The target is the sulfurtransferase TusD: MSALKYCLLVTGPAYGTQQASSAYQFAQAVVGAGHHLVSIFFYREGVLNANQLTAPASDEFDLVRAWQQLAAEQAVTLNVCVAAALRRGITDQHEAEQLNLAAANLQPGFTLSGLGALAEATLTCDRMVQF

The starting nanobody, numbered sequentially along its chain like the target, is: EVQLVESGGGQVETGGSLRLSCQASGSPISDYTVAWFRQRPGKEREFVATIARKTGRTTYGSSVKGRFTISRDNAKSTVYLQMNSLKPEDTAVYYCYAFNGYSSSWGQGTQVTVSS

Computed backbone of the complex, before any changes:
């Protein structure tokens, strides 16, 4: 069976719905099945998965850091829509400086990207799955 | 809970080597996936290397693959980063990071400066 290239689109926040947790479980299953997980694009409320200031309780799974670790271990690109992120108070150091914001809060391992990255993923991957 | 202290940073000439250490206390290092990140001047933190808690599998960032090696000594509760063939672009603060699915911790960082 040939390995497939998967890309994910995540539109739900880290907590409060099952969208992002389901996406994470799917990502683990894709890797475990021997497929190639190329990238994940976080859009709309999904950008909240990249908020470094997310502090779940000690007995809750820390999905934000779990995404960071998945990217590090599996070389997965984590793209965050820049416009959706800025509108929701999530920014990297570069954008914070350009906009004179008080601080940057993008979780390490994520990259602010335009919708062009999503468009490229839809054209190049074998499977695009939305959550 | 886990506390991480990096050491081994310093100045080195291009082509030289350094070995960074990340010593864990409060919890065994073996309970965590451990990674090194670095922050170059004016840049965001970027992934350097990781060693998985379960399998010991190692993964490297493309800019360091073949030059850097991550390893773990569970008896000393320490993770190492052996950095060979250093280049000026490797100049950064290097951070140790540990994560087990529920708890994460960053070290304070150690400065590496590579002179031409």
């Amino acid at each position: 069976m040939s390995a497939l290239k998967y890309c994910l689109l995540v539109t739900g926040p880290a907590y409060g719905t099952q969208q992002a947790s389901s996406a994470y479980q799917f990502a683990q299953a894709v890797v475990g099945a021997g497929h190639h997980l190329v990238s994940i694009f976080f859009y709309r409320e999904g950008v909240l998965n990249a908020n470094q200031l997310t502090a779940p309780a000690s007995d809750e799974f820390d999905l934000v850091r779990a995404w960071q670790q998945l990217a590090a271990e599996q070389a997965v690109t984590l793209n965050v829509c820049v416009a959706a992120a800025l509108r929701r108070g999530i920014t990297d150091q570069h954008e914070a400086e350009q906009l004179n914001l008080a601080a940057a809060n993008l979780q390490p391992g994520f990259t602010l990207s335009g919708l062009g990255a999503l468009a490229e993923a839809t054209l190049t991957c074998d499977r695009m799955v939305q959550f | 809970e886990v506390q991480l202290v990096e050491s081994g940073g310093g100045q080195v000439e291009t082509g030289g080597s350094l070995r960074l250490s990340c010593q864990a206390s409060g919890s065994p290092i073996s309970d965590y996936t451990v990674a090194w990140f670095r922050q170059r001047p004016g840049k965001e933190r970027e992934f350097v290397a990781t060693i998985a808690r379960k399998t010991g599998r190692t993964t490297y960032g493309s800019s360091v693959k073949g030059r850097f090696t991550i390893s773990r000594d569970n008896a000393k509760s320490t993770v190492y980063l052996q950095m060979n063939s250093l280049k000026p672009e490797d100049t950064a603060v290097y951070y140790c990071y540990a994560f087990n699915g529920y708890s994460s911790s960053w070290g304070q960082g150690t400065q590496v400066t590579v002179s031409s």

All structures and binding effects here are model predictions, and experiments might show something different.

## Design 1: R57G and F99I

The starting nanobody serves as the first template. Combining R57G in CDR2 with F99I in CDR3 is predicted to weaken binding greatly, and no reliable pose emerges. In the template, binder Arg57 only grazes target Gln74, whereas Phe99 lies against Asp62 and the helical residues Arg65, Ala66 and Gln69 of the target. A branched isoleucine probably covers that surface less well than a flat ring, although the paired changes cannot be separated.

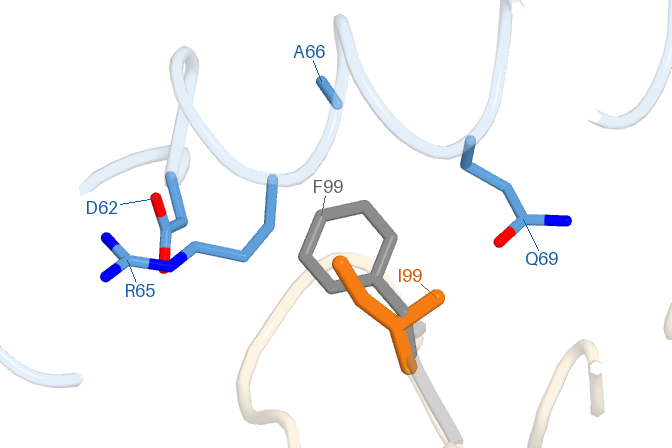
F99I overlaid on the template pose, with the old side chain gray, the new one orange, and target Asp62, Arg65, Ala66 and Gln69 blue. These views use one predicted model apiece and draw its polar contacts as dashes; the discussion ignores those that don't recur across predictions.

## Design 2: F99H and S104I

With F99H and S104I, both in CDR3, the modelled interface deteriorates sharply and the binder's placement becomes uncertain. Histidine keeps a ring at position 99, but a smaller, more polar one. Isoleucine puts hydrocarbon where binder Ser104 brushes the charged Arg65 of the target. Either mismatch could be responsible.

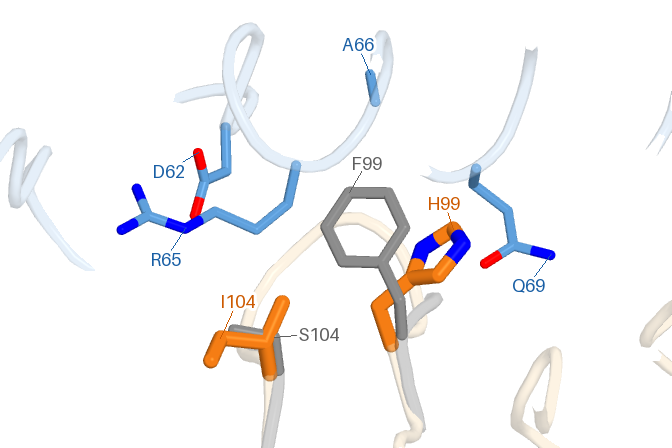
F99H and S104I laid onto the template pose near target Asp62, Arg65, Ala66 and Gln69.

## Design 3: G101V

The single change G101V is computed to be strongly unfavorable. Binder Gly101, in CDR3, forms a backbone-to-backbone hydrogen bond with Asp62 in a target loop. Valine can make the same bond, but it adds bulk and narrows the available backbone conformations, which may not suit this template's loop. Without a trustworthy pose, the cause remains open.

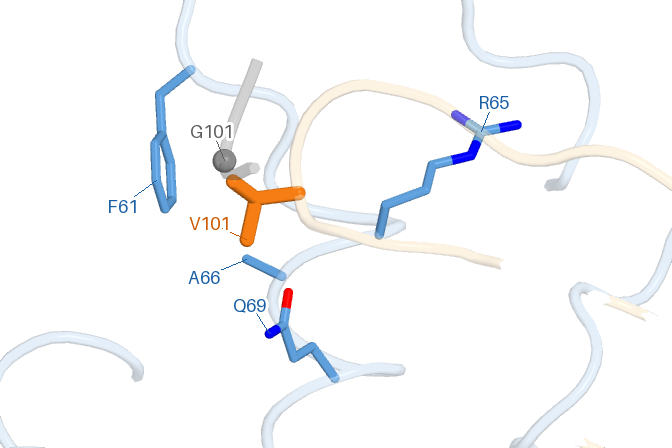
G101V beside target Phe61, Arg65, Ala66 and Gln69.

## Design 4: Y102F and S104M

Together, Y102F and S104M are expected to hurt considerably, and the model cannot place the binder with confidence. The template's Tyr102, in CDR3, rests against target Glu60 and Phe61. Phenylalanine retains the ring but lacks the hydroxyl, while methionine again brings a nonpolar group near target Arg65. The contacts do not reveal which matters more.

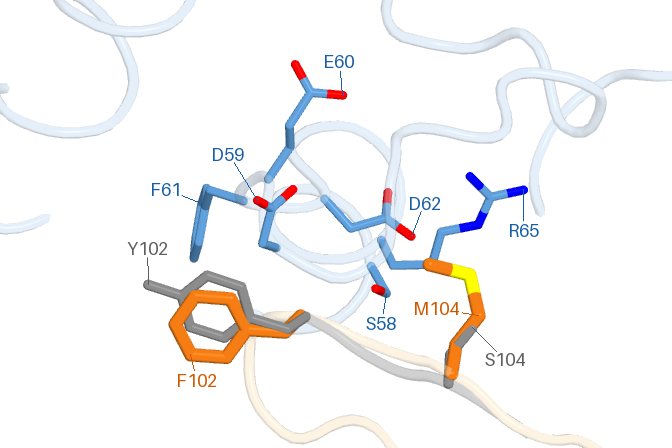
Y102F and S104M overlaid on the template pose, with target Ser58 through Asp62 and Arg65.

## Design 5: F99D and Y102K

Predicted binding weakens with F99D and Y102K, again without a dependable pose. Aspartate might seem a partner for target Arg65, and lysine for target Glu60. However, both replace aromatic rings that rest on the target, and charged groups are costly to strip of water. Any attraction probably fails to repay the lost packing.

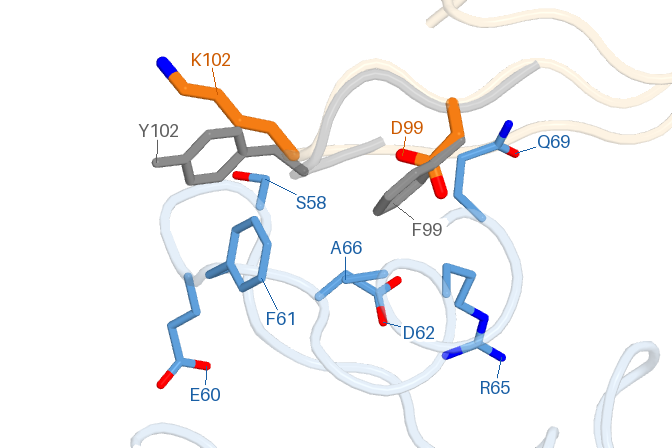
F99D and Y102K placed on the template pose among target Glu60, Phe61, Asp62, Arg65 and Gln69.

## Design 6: T58K and G101V

Pairing T58K with G101V makes the modelled interface deteriorate severely and leaves the pose unresolved. Binder Thr58, in CDR2, has no stable contact with the target. Since G101V alone has a similar effect, this design shows only that the lysine does not rescue it.

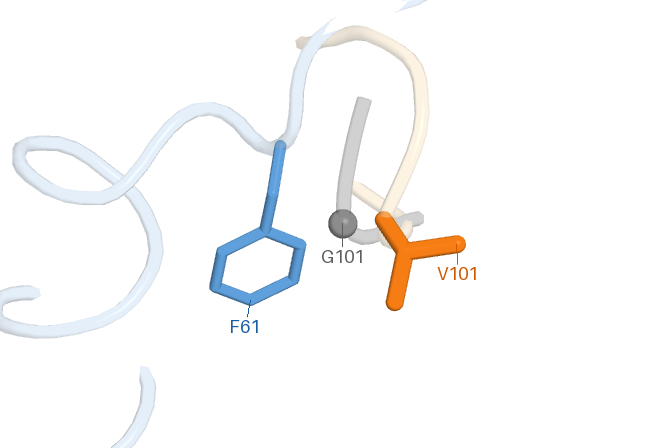
G101V superimposed on the template pose next to target Phe61.

## Design 7: Y97R

On its own, Y97R is predicted to weaken binding markedly, with no convincing pose. Binder Tyr97, in CDR3, both lies against and hydrogen bonds to Gln68 on the target helix. Arginine can donate hydrogen bonds too, but it gives up the ring and brings positive charge near target Arg65, a likely source of repulsion.

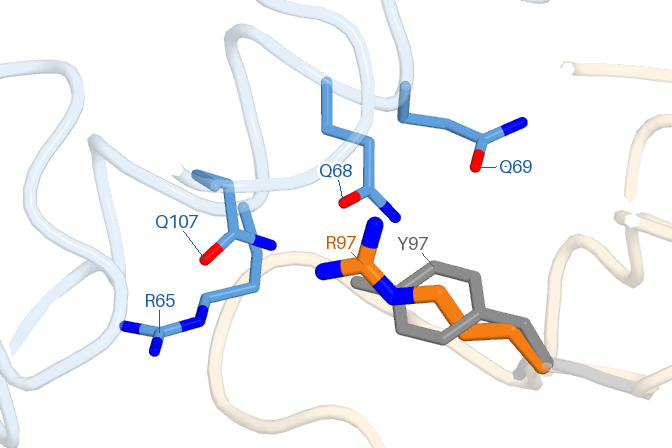
Y97R laid onto the template pose near target Arg65, Gln68, Gln69 and Gln107.

## Design 8: G101P and S104Q

With G101P and S104Q, the modelled interface improves greatly. Binder Pro101 keeps the backbone hydrogen bond to target Asp62 and adds nonpolar contact with Phe61 and Ala66. Its ring may also stiffen CDR3. Binder Gln104 reaches farther than serine, lying along target Arg65 and hydrogen bonding to it. Both changes plausibly contribute, but neither is tested alone.

The pose also shifts. Binder Thr33 switches its hydrogen bond from target Glu73 to Gln69, and binder Ala52 settles against target Ala72 and Glu73. In the binder's framework, Phe37 loses contact with target Gln68, and Glu44 escapes the like charge of target Asp92. This design becomes the template.

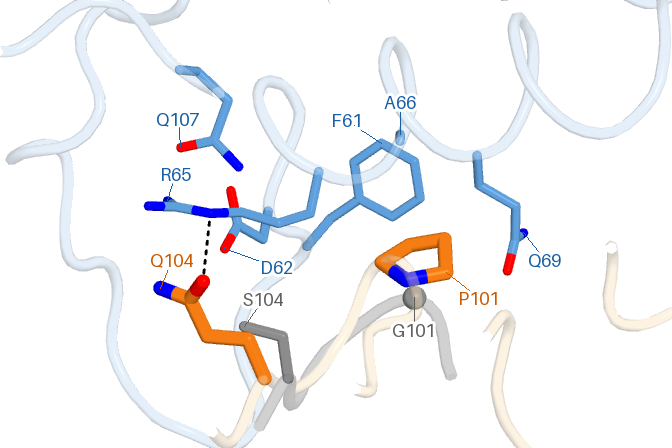
G101P and S104Q with target Phe61, Asp62, Arg65, Ala66, Gln69 and Gln107.

## Design 9: F99L and Q104N

The combination of F99L and Q104N is computed to be highly unfavorable, and confidence in the pose is lost. Leucine removes the ring that now covers target Arg65, Gln68 and Gln69. Asparagine keeps the amide of binder Gln104 but is one carbon shorter, so it may fall short of target Arg65. Chemically conservative changes can still lack the necessary shape or reach.

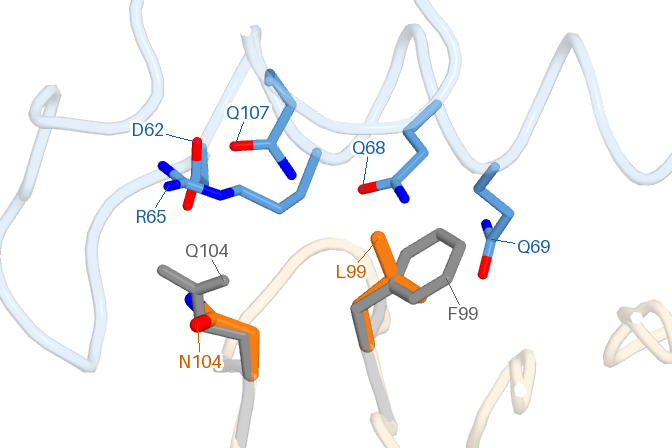
F99L and Q104N overlaid on the template pose near target Arg65, Gln68, Gln69 and Gln107.

## Design 10: T58A and Q104D

T58A with Q104D is expected to hurt badly and yields no reliable pose. Binder Thr58 still has no lasting target contact, so suspicion falls on position 104, though an effect on CDR2 structure is possible. Aspartate complements the charge of target Arg65, but it may be too short to lie along that side chain as glutamine does.

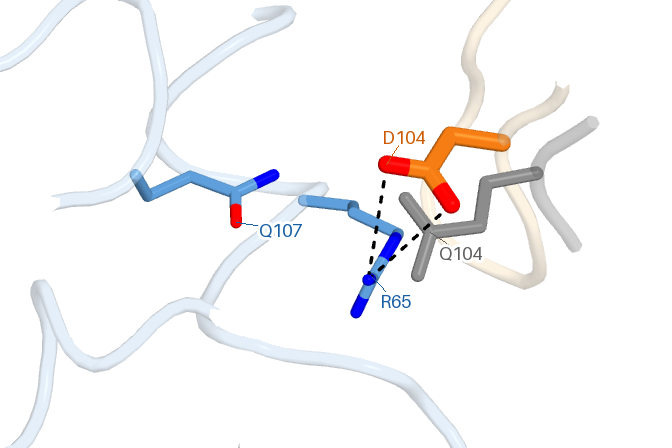
Q104D beside target Arg65 and Gln107.

## Design 11: R53Q

R53Q, in CDR2, is predicted to strengthen binding. Binder Arg53 hydrogen bonds to target Glu73 through its backbone. Glutamine preserves that bond and adds one to target Gln69, so a neutral amide appears to suit this part of the helix better than a long cation. Elsewhere, binder Arg57 gains a hydrogen bond to the backbone of target Ala71, while binder Tyr102 loses contact with target Glu60. The change is carried into the template.

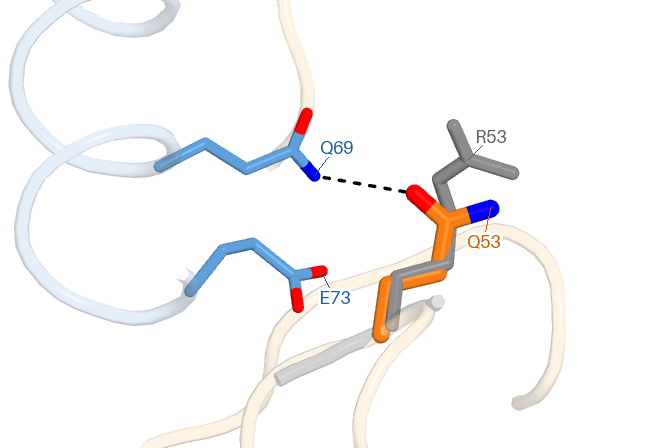
R53Q with target Gln69 and Glu73.

## Design 12: Y97W

The modelled interface deteriorates with Y97W. The template's Tyr97 now hydrogen bonds to Gln107 in a target loop. Tryptophan gives up that bond and instead presses against target Arg65 and Gln68, while binder Gln104 loses both its hydrogen bond and its packing with Arg65. The larger ring seems to gain contact at its neighbor's expense.

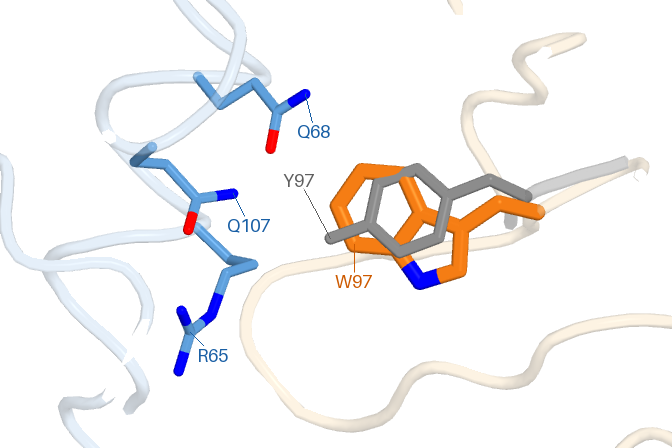
Y97W among target Arg65, Gln68 and Gln107.

## Design 13: K54T and S103G

Introducing K54T in CDR2 and S103G in CDR3 is computed to be favorable. Binder Lys54 lies against target Glu73, but hydrogen bonds to it only through the backbone. Threonine keeps that bond and adds one from its hydroxyl, which may be worth more than a flexible positive charge. Binder Gly103 just brushes target Asp62, where serine had no stable contact.

Binder Tyr97 also regains its hydrogen bond to target Gln68, and binder Phe99 loses contact with target Arg65. The credit cannot be divided, and both changes enter the template.

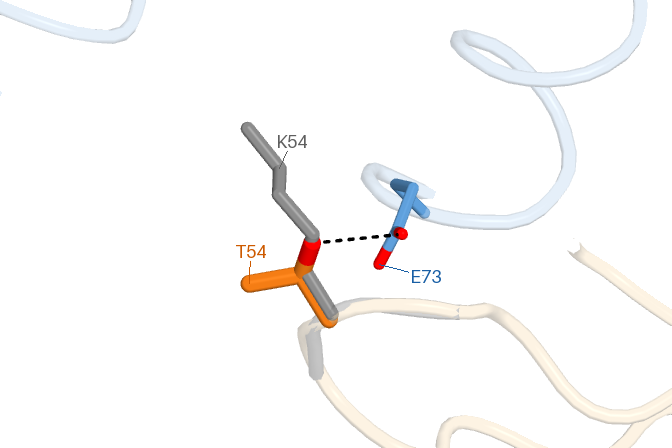
K54T next to target Glu73.

## Design 14: Y97R and Y102H

Y97R together with Y102H is predicted to weaken binding. Binder Arg97 retains the hydrogen bond to target Gln68, loses the one to Gln107, and sits near the like charge of Arg65. Although binder Phe99 touches target Arg65 again, Gln104 no longer hydrogen bonds to it. Binder His102 only skims target Ser58 and Phe61, whereas tyrosine rests against Phe61. Repulsion and poorer packing may both contribute.

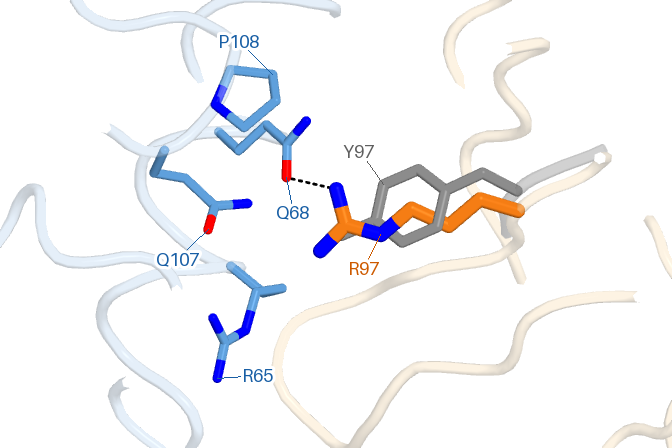
Y97R near target Arg65, Gln68, Gln107 and Pro108.

## Design 15: F99Y and P101V

With F99Y and P101V, the modelled interface is essentially unchanged, and the template stays. Binder Tyr99 covers target Gln68 and Gln69 and also reaches Arg65. Val101 reproduces proline's contacts with target Phe61, Ala66 and Asp62. Valine is therefore tolerated here despite its large penalty in the starting nanobody, which suggests that its effect depends on the surrounding residues and pose.

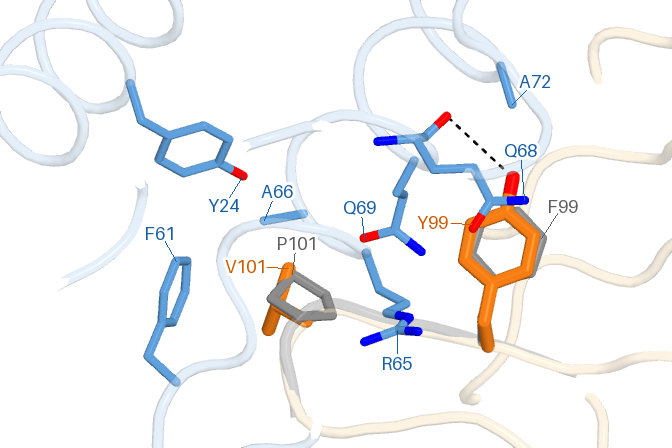
F99Y and P101V with target Phe61, Arg65, Ala66, Gln68 and Gln69.

## Design 16: P101D and Y102D

The pair P101D and Y102D is expected to hurt substantially. Binder Asp101 keeps proline's contacts but sets a charge against nonpolar target Phe61 and Ala66. Asp102 abandons the packing on Phe61 and only grazes target Ser58, Glu60 and Asp62. Two carboxylates probably suit this already acidic loop poorly. Binder Gln104 also loses its hydrogen bond to target Arg65.

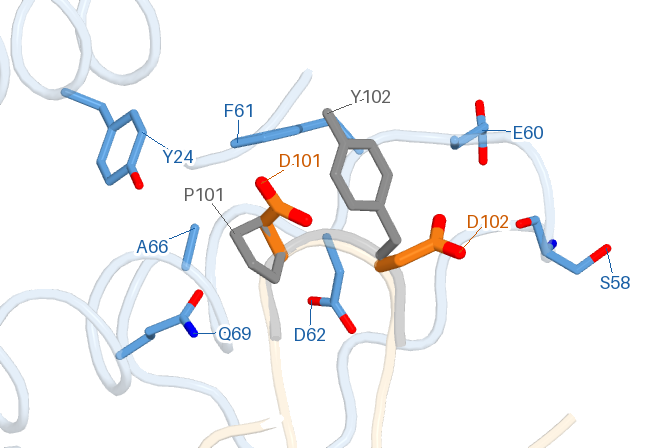
P101D and Y102D near target Ser58, Glu60, Phe61, Asp62 and Ala66.

## Design 17: Y97H and F99W

Y97H with F99W leaves predicted binding about the same. Binder His97 keeps the hydrogen bond to target Gln68 but not to Gln107, while Trp99 spans target Arg65, Gln68 and Gln69. Binder Gln104 picks up a hydrogen bond to target Gln107, and binder Pro101 and Trp106 gain contact with target Gln69 and Pro108, respectively. These gains may offset the loss, and the template is retained.

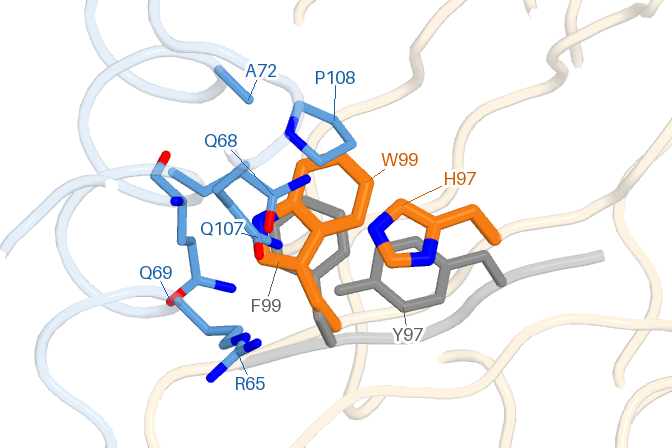
Y97H and F99W with target Arg65, Gln68, Gln69, Ala72, Gln107 and Pro108.

## What TusD wants from a binder

Design 13 is the best overall. It carries R53Q, K54T, G101P, S103G and S104Q, and its confidently modelled interface is greatly improved over the start.

Its sequence is: EVQLVESGGGQVETGGSLRLSCQASGSPISDYTVAWFRQRPGKEREFVATIAQTTGRTTYGSSVKGRFTISRDNAKSTVYLQMNSLKPEDTAVYYCYAFNPYGQSWGQGTQVTVSS

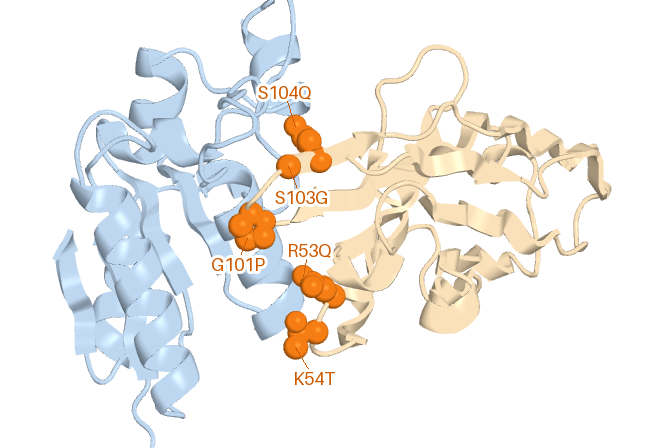
The final complex, with the target pale blue, the binder pale orange, and side chains that differ from the start as orange spheres.

The predictions favor a binder that grips the target helix from Arg65 to Glu73 and the adjoining loop at Phe61 and Asp62. In CDR2, they favor neutral polar side chains: glutamine at 53 for target Gln69, and threonine at 54, alongside Thr55, for target Glu73.

In CDR3, they favor tyrosine at 97 to bridge target Gln68 and Gln107, and a large aromatic ring at 99 over Gln68 and Gln69. Position 101 suits proline, or valine in the right context, against target Phe61 and Ala66, with its backbone bonded to Asp62. Tyrosine at 102 covers target Phe61, and glutamine at 104 reaches target Arg65.

The predictions disfavor arginine or tryptophan at 97. With less certainty, because these changes come in pairs, they also disfavor smaller side chains at 99, acids at 101 and 102, and shortening Gln104 or disturbing its hydrogen bond to target Arg65.